Side-chain changes in a minibinder against a thioesterase domain-containing protein

The target was a thioesterase domain-containing protein from Actinomycetota, possibly represented by a single domain.

Target sequence: MKYTSKVYVRWADLDAFGHVNNAVYLTYAELARVDWGGKEFAPKQGSSVLVEMTVAHSEVDYLLPITKFGVDYDVNLWVESIGNTSFTMAYEVTRDGVVFAKMKTVQVMIDLAKMKSRPISENERQFLSKYLEK

Starting binder sequence: GPPGRMPVEHLLLTADEYKAAVAELRALPKTDVAGLKAVMAKVLRDSLKKHKIDAKVSRTMVTDMPYDLTLYRATAEKGGKMYVNSLLIPNN

Structure prediction before any mutation:
């Protein structure tokens, strides 16, 4: 299944040309992912899978500049693939039926006590599989 | 920006670099936004130098996140590519 997070575009997000700065799109993806993990995983499991990880790779496809601020945009997200220690997420930033950007991020699960990558747990894998789409 | 694809390279910190960056960030009051941004700019500059990447830090961000977390990010752009250090840290 897919998840939709509302992300507020702030005036401070815009550059001097009145467009959302290219780097800020990564922040929208992270806001959406943290919202998703907190609402969908953490209430059911106690601890959050989505805060004990690091982003190892991402990419952004800028389709249309975002110029309207002070409103929410929809960030639609889903899981694209699941590995042993990592998983890939896909994102679309949309408003009023228009797609402004597409993103992908690769998260690596971290054992914070050891500061090392760790396998995805069974509970985490079951959760991620619910959102697996292609 | 114009339509296009931007590859993003995350310049991952070693465990020691991560711990040092977290310690520097936690040593500052959360209200010292300029100081927090300066720490992240330094972290990215050091990472760029380590990897021999000739790019300048172009943006630093400190973002309040849900669930009592803060996102610290610095970015640089060169040659159609973005380089990033990003730290998601619990407030406690």
């Amino acid at each position: 299944m897919k998840y939709t997070s509302k992300v507020y575009v702030r005036w401070a997000d815009l550059d001097a040309f009145g467009h959302v700065n290219n780097a800020v799109y990564l922040t929208y993806a992270e806001l959406a992912r943290v919202d998703w993990g907190g609402k969908e995983f953490a209430p059911k499991q106690g601890s959050s899978v989505l805060v004990e990880m690091t982003v190892a790779h991402s990419e952004v496809d800028y389709l249309l500049p975002i110029t309207k601020f002070g409103v929410d945009y929809d960030v639609n997200l889903w899981v694209e693939s699941i590995g042993n220690t990592s998983f890939t997420m896909a994102y679309e930033v949309t408003r009023d039926g228009v797609v402004f950007a597409k993103m992908k991020t690769v998260q690596v699960m971290i054992d914070l006590a050891k500061m090392k990558s760790r396998p995805i747990s069974e509970n985490e894998r079951q959760f991620l599989s619910k959102y697996l789409e292609k | 920006g114009p339509p296009g694809r931007m590859p993003v390279e995350h310049l991952l910190l070693t465990a020691d670099e991560y711990k040092a960056a977290v310690a520097e960030l936690r040593a500052l009051p959360k209200t010292d936004v300029a100081g927090l941004k300066a720490v992240m700019a330094k972290v990215l500059r050091d990472s760029l130098k380590k990897h021999k990447i000739d790019a300048k830090v172009s943006r630093t961000m400190v973002t309040d996140m849900p669930y009592d977390l803060t996102l610290y990010r610095a970015t640089a752009e060169k040659g159609g590519k973005m380089y990033v250090n990003s730290l998601l840290i619990p407030n406690n």

Every structure and binding outcome described here came from prediction, and nothing was measured.

The first design changed the binder's arginine 5 to glutamine and leucine 88 to phenylalanine. It was far inferior by the score to the starting binder, which remained the reference. Arg5, in the first strand, had formed salt bridges with the target's Glu59 and Asp61, which a neutral glutamine cannot do. Leu88, in the fourth strand, had only grazed the target's Glu30, Val34 and Leu50. The new complex could not be modelled reliably, so lost charge and added bulk both remained possible causes.

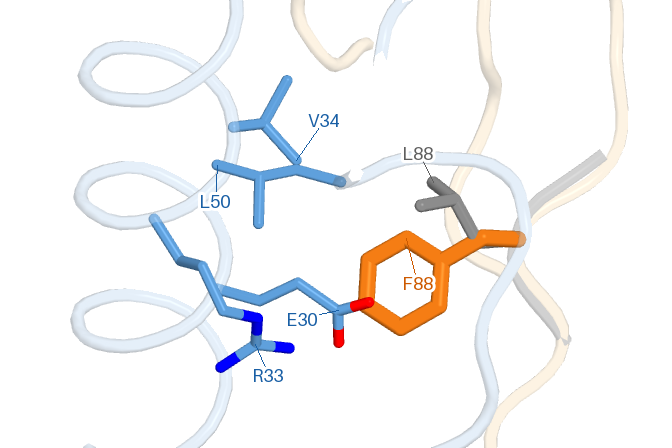
Leucine 88 to phenylalanine, laid onto the earlier pose near Glu30, Arg33, Val34 and Leu50, with the old side chain gray, the new one orange and target residues blue. The close-ups each come from a single predicted structure, whose polar contacts are dashed; the description keeps to bonds found in a majority of the models.

Changing aspartate 64 to serine and leucine 69 to lysine was predicted to impair binding. In the second strand, Ser64 merely brushed the target's Leu31, as the aspartate had. In the third, Leu69 had rested against the target's Val51, whereas lysine found no lasting partner. Replacing a hydrophobic contact with a charged side chain was the likelier cost.

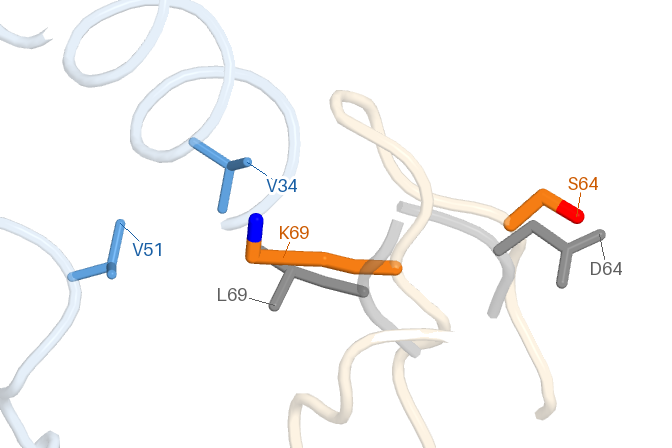
Leucine 69 to lysine and aspartate 64 to serine, with the target's Val34 and Val51.

With arginine 59 changed to valine and glutamate 77 to valine, the next design was expected to be a much weaker binder. From the second strand, Arg59 had hydrogen-bonded to the backbone of the target's Ala12 and lain against Asn21 and Val24. Glu77, in the third strand, had just skimmed the target's Asn22. Neither valine engaged the target, and the binder's Met61, Thr63 and Leu69 lost contacts too. Valine was probably too short to replace the arginine.

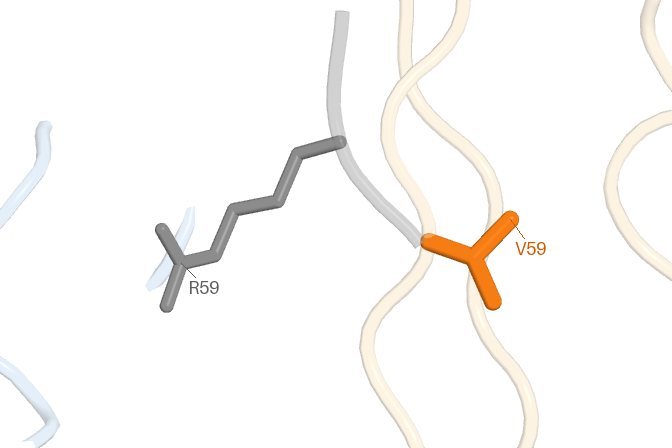
Arginine 59 to valine, with the old binder laid onto the new pose and no target residue near enough to draw.

Glycine 1 to histidine and proline 7 to glutamate together were predicted to improve binding, and this design became the reference. At the binder's tip, His1 settled against the target's His19, which glycine had scarcely reached. In the first strand, Glu7 lay against the target's His57, where proline had only brushed Ser58. Removing proline also restores a backbone NH and may favor a regular strand. Elsewhere, the binder's Tyr67 and Leu69 met the target's Leu50 and Pro90 replaced Leu69 against Val51, while Arg73 and Thr75 each gave up a contact. Neither change could be credited alone.

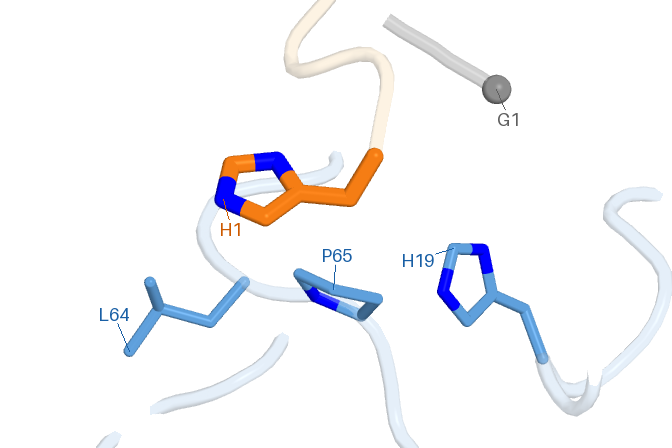
Glycine 1 to histidine, with the old binder laid onto the new pose, beside the target's His19, Leu64 and Pro65.

A design changing proline 66 to phenylalanine and proline 90 to isoleucine was inferior by the score. Pro66, ending the second strand, had sat against the target's Val34, but the phenylalanine lay against Asp35, a poorer partner for a nonpolar ring. Ile90, in the fourth strand, lost the proline's contact with Val51. The binder's Val8 also lost a backbone hydrogen bond to His57, and Tyr67 and Leu69 left Leu50. New contacts with the target's Asn22 and Ala23 apparently did not compensate.

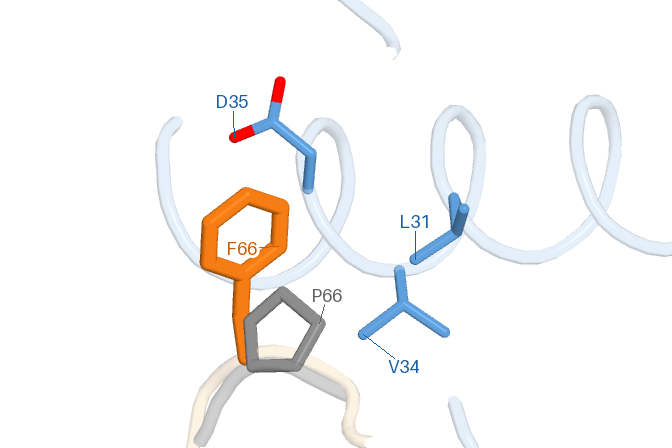
Proline 66 to phenylalanine, near the target's Leu31, Val34 and Asp35.

Glutamate 9 to proline and methionine 65 to histidine were predicted to impair binding severely. Met65, in the second strand, had spread across the target's Glu30, Leu31 and Val34, while the more rigid, polar histidine retained only Leu31. Glu9 had hardly touched the target, but proline there may have distorted the first strand, where neighboring Val8 lost its hydrogen bond to the target's His57. Either change could have done the damage.

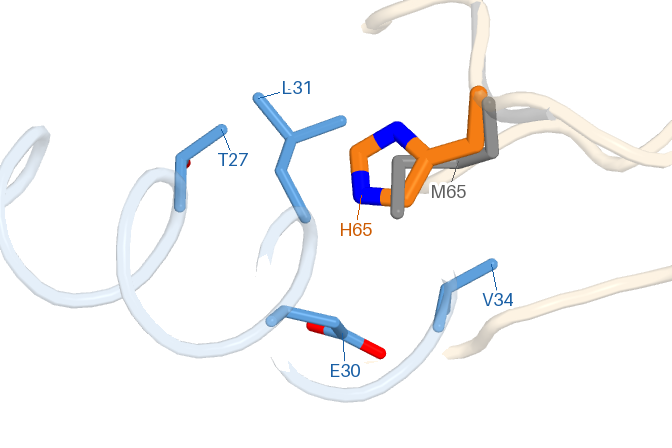
Methionine 65 to histidine, facing the target's Thr27, Glu30, Leu31 and Val34.

Changing arginine 59 to histidine and methionine 82 to isoleucine gave what was expected to be a weaker binder. In the reference, Arg59 rested on the target's Asn21, and Met82, in the fourth strand, on Ala23. Both replacements lost these contacts, plausibly because they had less reach. The salt bridge between the binder's Arg73 and the target's Glu30 also disappeared.

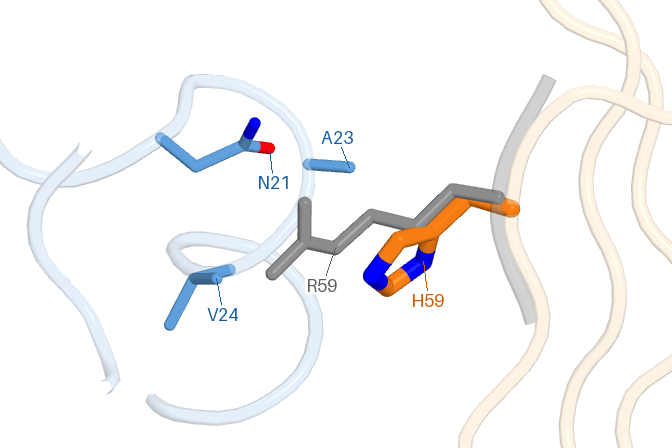
Arginine 59 to histidine, near the target's Asn21, Ala23 and Val24.

Threonine 14 to aspartate and threonine 63 to valine left predicted binding essentially unchanged, and the reference was kept. Position 14, in a loop, only skimmed the target's Met115 with either residue. In the second strand, Val63 lay against the target's Thr27 just as threonine had. The two side chains are similar in shape, which suggested that fit mattered here more than the hydroxyl.

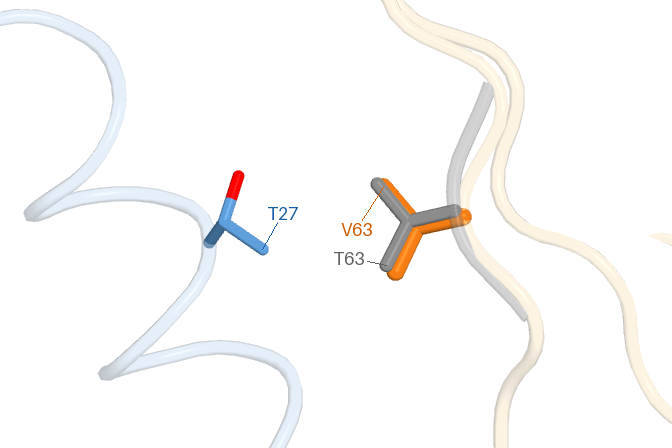
Threonine 63 to valine, beside the target's Thr27.

The next design combined histidine 1 to aspartate with leucine 88 to phenylalanine and was inferior by the score. Asp1 kept only a trace of the histidine's contact with the target's His19. Leu88, which in this reference rested on the target's Val51, gave way to a ring that leaned on Val34 instead. Phe88 had now appeared in two designs predicted to bind less well, making it suspect, though it was never tested alone.

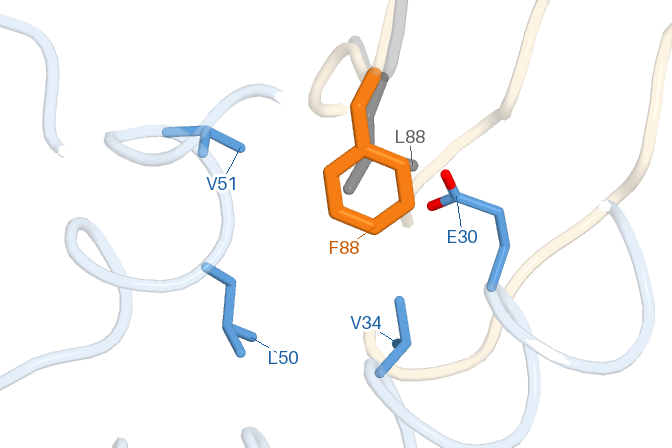
Leucine 88 to phenylalanine, among the target's Glu30, Val34, Leu50 and Val51.

Arginine 5 to proline and lysine 19 to arginine were predicted to cause a large loss of binding, and no dependable model of the complex emerged. Lys19, in the first helix, had only grazed the target's Ala113, and arginine preserved its charge. Proline was the more probable cause, since it removed the salt bridges to the target's Glu59 and Asp61 and constrained the backbone between Gly4 and Met6, both of which had hydrogen-bonded to the target's strand.

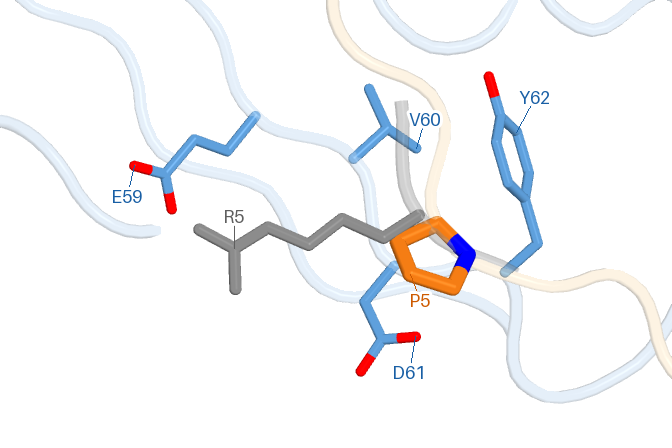
Arginine 5 to proline, alongside the target's Glu59, Val60, Asp61 and Tyr62.

When valine 8 was changed to proline and methionine 61 to phenylalanine, the design was far inferior by the score. Pro8 still fitted against the target's Leu26 and Ser58, but lost valine's backbone hydrogen bonds to His57 and Ser58, and the binder's His10 lost its bond to Val55. In the second strand, Phe61 pressed on the target's Ala23 and Val24, where methionine had made only light contact. The added packing apparently could not make up for disrupted strand pairing.

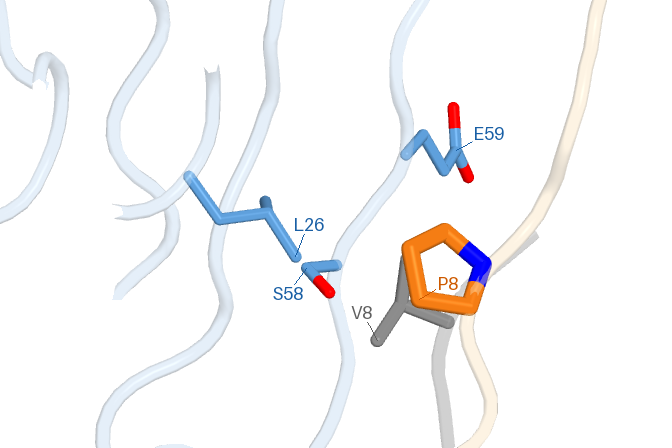
Valine 8 to proline, with the target's Leu26, Ser58 and Glu59.

Arginine 5 to serine and proline 66 to lysine made no appreciable difference to predicted binding, so neither was carried forward. Ser5 gave up the salt bridges to the target's Glu59 and Asp61. Lys66 left Val34 but formed a new salt bridge with Asp35, and the binder's contacts with Leu50 and Val51 thinned. One charge pair may have offset the others, or Arg5 may have mattered less than its contacts implied.

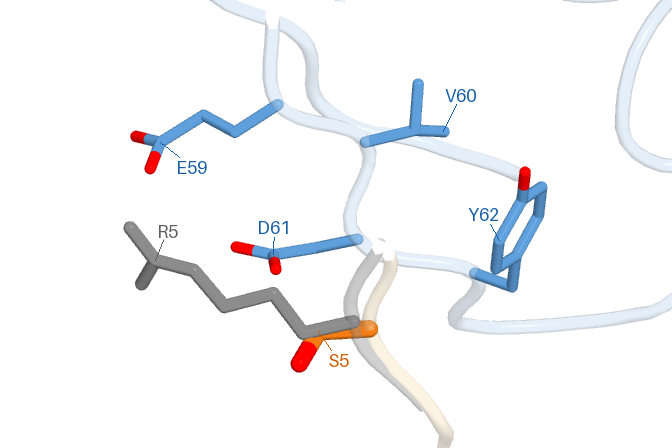
Arginine 5 to serine, alongside the target's Glu59, Val60, Asp61 and Tyr62.

A design with glutamate 9 to alanine and proline 90 to aspartate was about level by the score, and the reference stood. Neither new residue held on to the target. Pro90's contact with the target's Val51 vanished, as did Val8's bond to His57 and the packing of Tyr67 and Leu69 on Leu50. These contacts thus appeared dispensable, and were unlikely by themselves to explain the earlier setbacks in which they were lost.

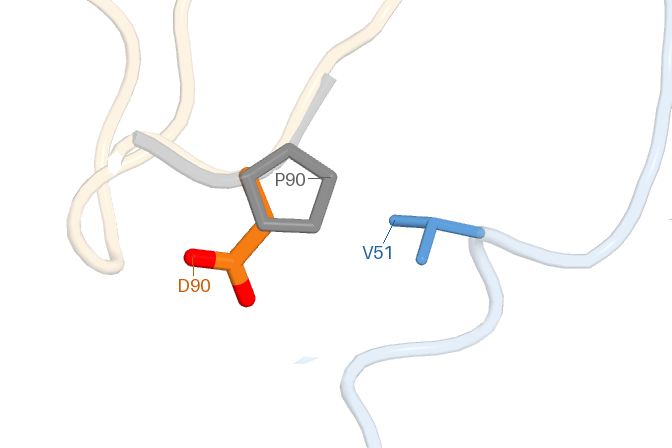
Proline 90 to aspartate, near the target's Val51.

Changing alanine 15 to glutamate and methionine 65 to isoleucine was expected to yield a weaker binder. In the first helix, Ala15 had fitted against the target's Lys114 and Met115, while glutamate kept only Met115. Ile65 retained the target's Leu31 and Val34 but missed Glu30, and neighboring Pro66 slipped off Val34. Like histidine before it, isoleucine covered less of this helix than methionine, suggesting a need for length and flexibility as well as hydrophobicity.

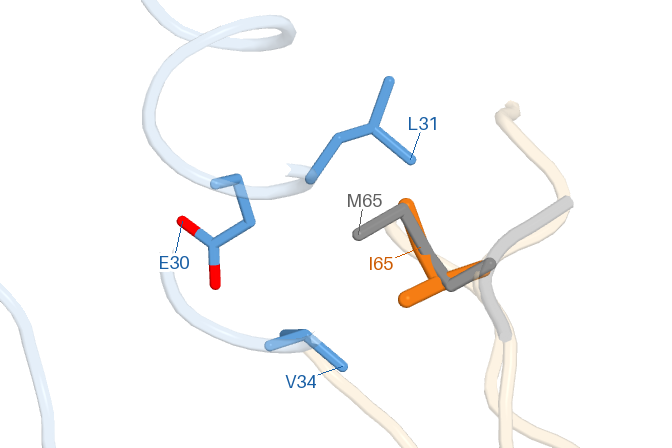
Methionine 65 to isoleucine, facing the target's Glu30, Leu31 and Val34.

With proline 3 changed to isoleucine and serine 86 to arginine, the design was superior by the score and became the reference. Pro3, at the start of the first strand, had only brushed the target's Tyr62 and Leu63. Ile3 made a backbone hydrogen bond with Tyr62 and nestled against Tyr62, Leu63, Leu64 and Pro65, extending the strand pairing over a hydrophobic patch. In the fourth strand, Ser86 had lacked a stable partner, whereas Arg86 reached the target's Val55 and formed a salt bridge with Glu30, despite the like charge of nearby Arg33. Both changes added plausible interactions, and their shares could not be separated.

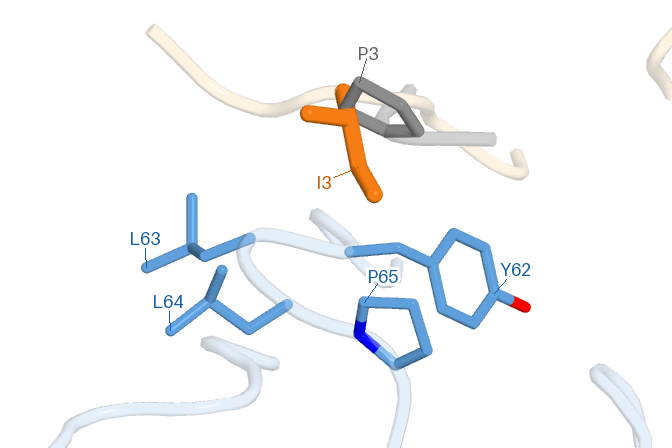
Proline 3 to isoleucine, with the target's Tyr62, Leu63, Leu64 and Pro65.

Histidine 10 to phenylalanine and arginine 73 to proline were predicted to impair binding greatly. His10, in the first strand, had lain along the target's Val55, Ala56 and His57, with a backbone hydrogen bond to Ala56 and another hydrogen bond to Ser58. Arg73, in the third strand, had rested on the target's Leu26 and hydrogen-bonded to its backbone and to Thr27. Neither new side chain can form such bonds, and proline may also have upset the binder's sheet. The complex could not be modelled with confidence.

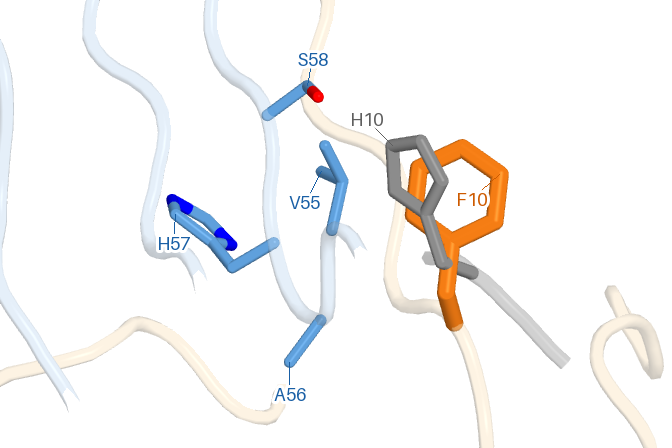
Histidine 10 to phenylalanine, near the target's Val55, Ala56, His57 and Ser58.

Predicted binding held steady on changing glutamate 9 to asparagine and arginine 59 to methionine, and the reference was retained. Position 9 had no lasting target contact before or after. Met59 kept the arginine's contact with the target's Asn21 and added Val24. Set beside the valine and histidine designs, this suggested that position 59 needed a long, flexible side chain more than a positive charge.

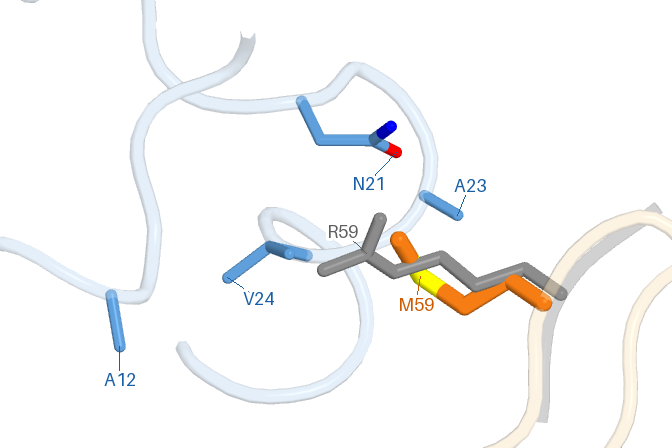
Arginine 59 to methionine, with the target's Ala12, Asn21, Ala23 and Val24.

Leucine 69 to alanine together with arginine 73 to lysine was inferior by the score. Ala69 no longer reached the target's Leu50. Lys73 kept the hydrogen bond to Thr27 but lost both the packing and the backbone bond at Leu26. Charge alone evidently did not reproduce the contacts of arginine, whose broad guanidinium group can serve several acceptors, although the shortened residue 69 may have shared the cost.

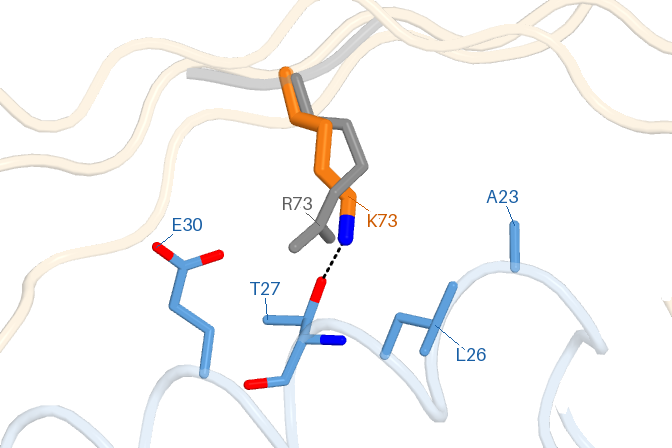
Arginine 73 to lysine, facing the target's Ala23, Leu26, Thr27 and Glu30.

Arginine 5 to glutamate and arginine 73 to glutamine gave a design expected to be a weaker binder. Glu5 placed a negative charge beside the target's Glu59 and Asp61, turning attraction into likely repulsion, and nearby Ile3 lost its hold on Tyr62 and Pro65. The shorter Gln73 hydrogen-bonded to the backbone of the target's Ala23 instead of engaging Leu26 and Thr27. Both changes probably contributed.

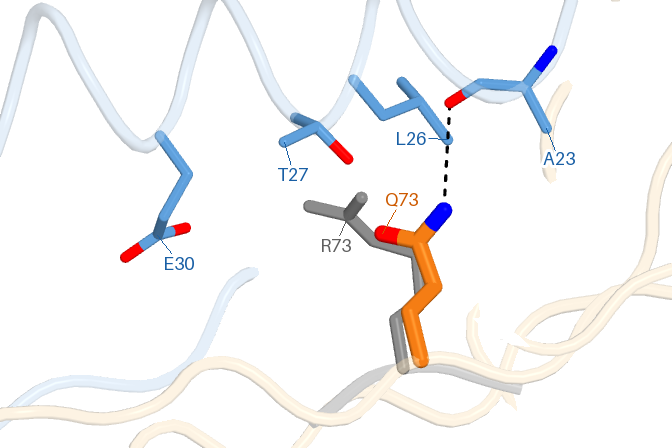
Arginine 73 to glutamine, facing the target's Ala23, Leu26, Thr27 and Glu30.

The best design overall carried glycine 1 to histidine, proline 3 to isoleucine, proline 7 to glutamate and serine 86 to arginine. It was expected to be a stronger binder than the starting design, and its interface was modelled with confidence.

Final binder sequence: HPIGRMEVEHLLLTADEYKAAVAELRALPKTDVAGLKAVMAKVLRDSLKKHKIDAKVSRTMVTDMPYDLTLYRATAEKGGKMYVNRLLIPNN

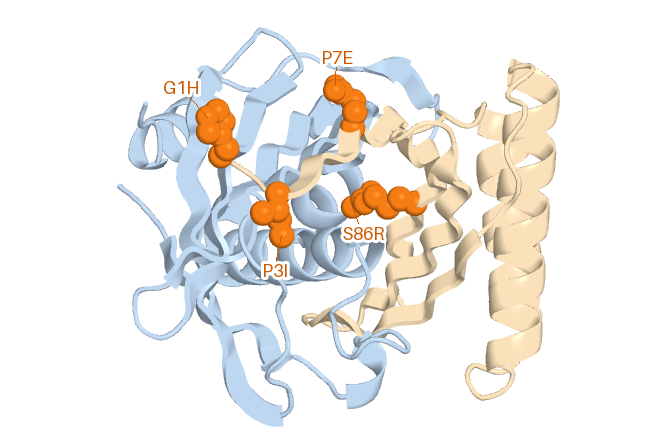
The final complex, with the target pale blue, the binder pale orange and side chains that differ from the start as orange spheres.

For this target, the predictions favored a binder strand paired with the target's strand from Ala56 to Tyr62, through backbone hydrogen bonds at binder positions 3, 4, 6, 8 and 10. The preferred side chains were a hydrophobic isoleucine at 3 against the target's Tyr62 to Pro65, valine at 8 against Leu26, and a hydrogen-bonding histidine at 10. Arginine at 5 complemented the target's Glu59 and Asp61, though serine was tolerated alongside Lys66.

Against the target's helix, the predictions favored a long arginine or methionine at binder position 59, threonine or valine at 63, a flexible methionine at 65, and arginines at 73 and 86, the first bonding to Leu26 and Thr27 and the second pairing with Glu30. Leucine at 69 suited the hydrophobic surface at the target's Leu50 and Val51. They disfavored proline within the pairing strand, negative charge at 5, shorter side chains at 59, 65 and 73, and possibly phenylalanine at 88. Because every design changed two residues at once, each of these preferences remained an inference.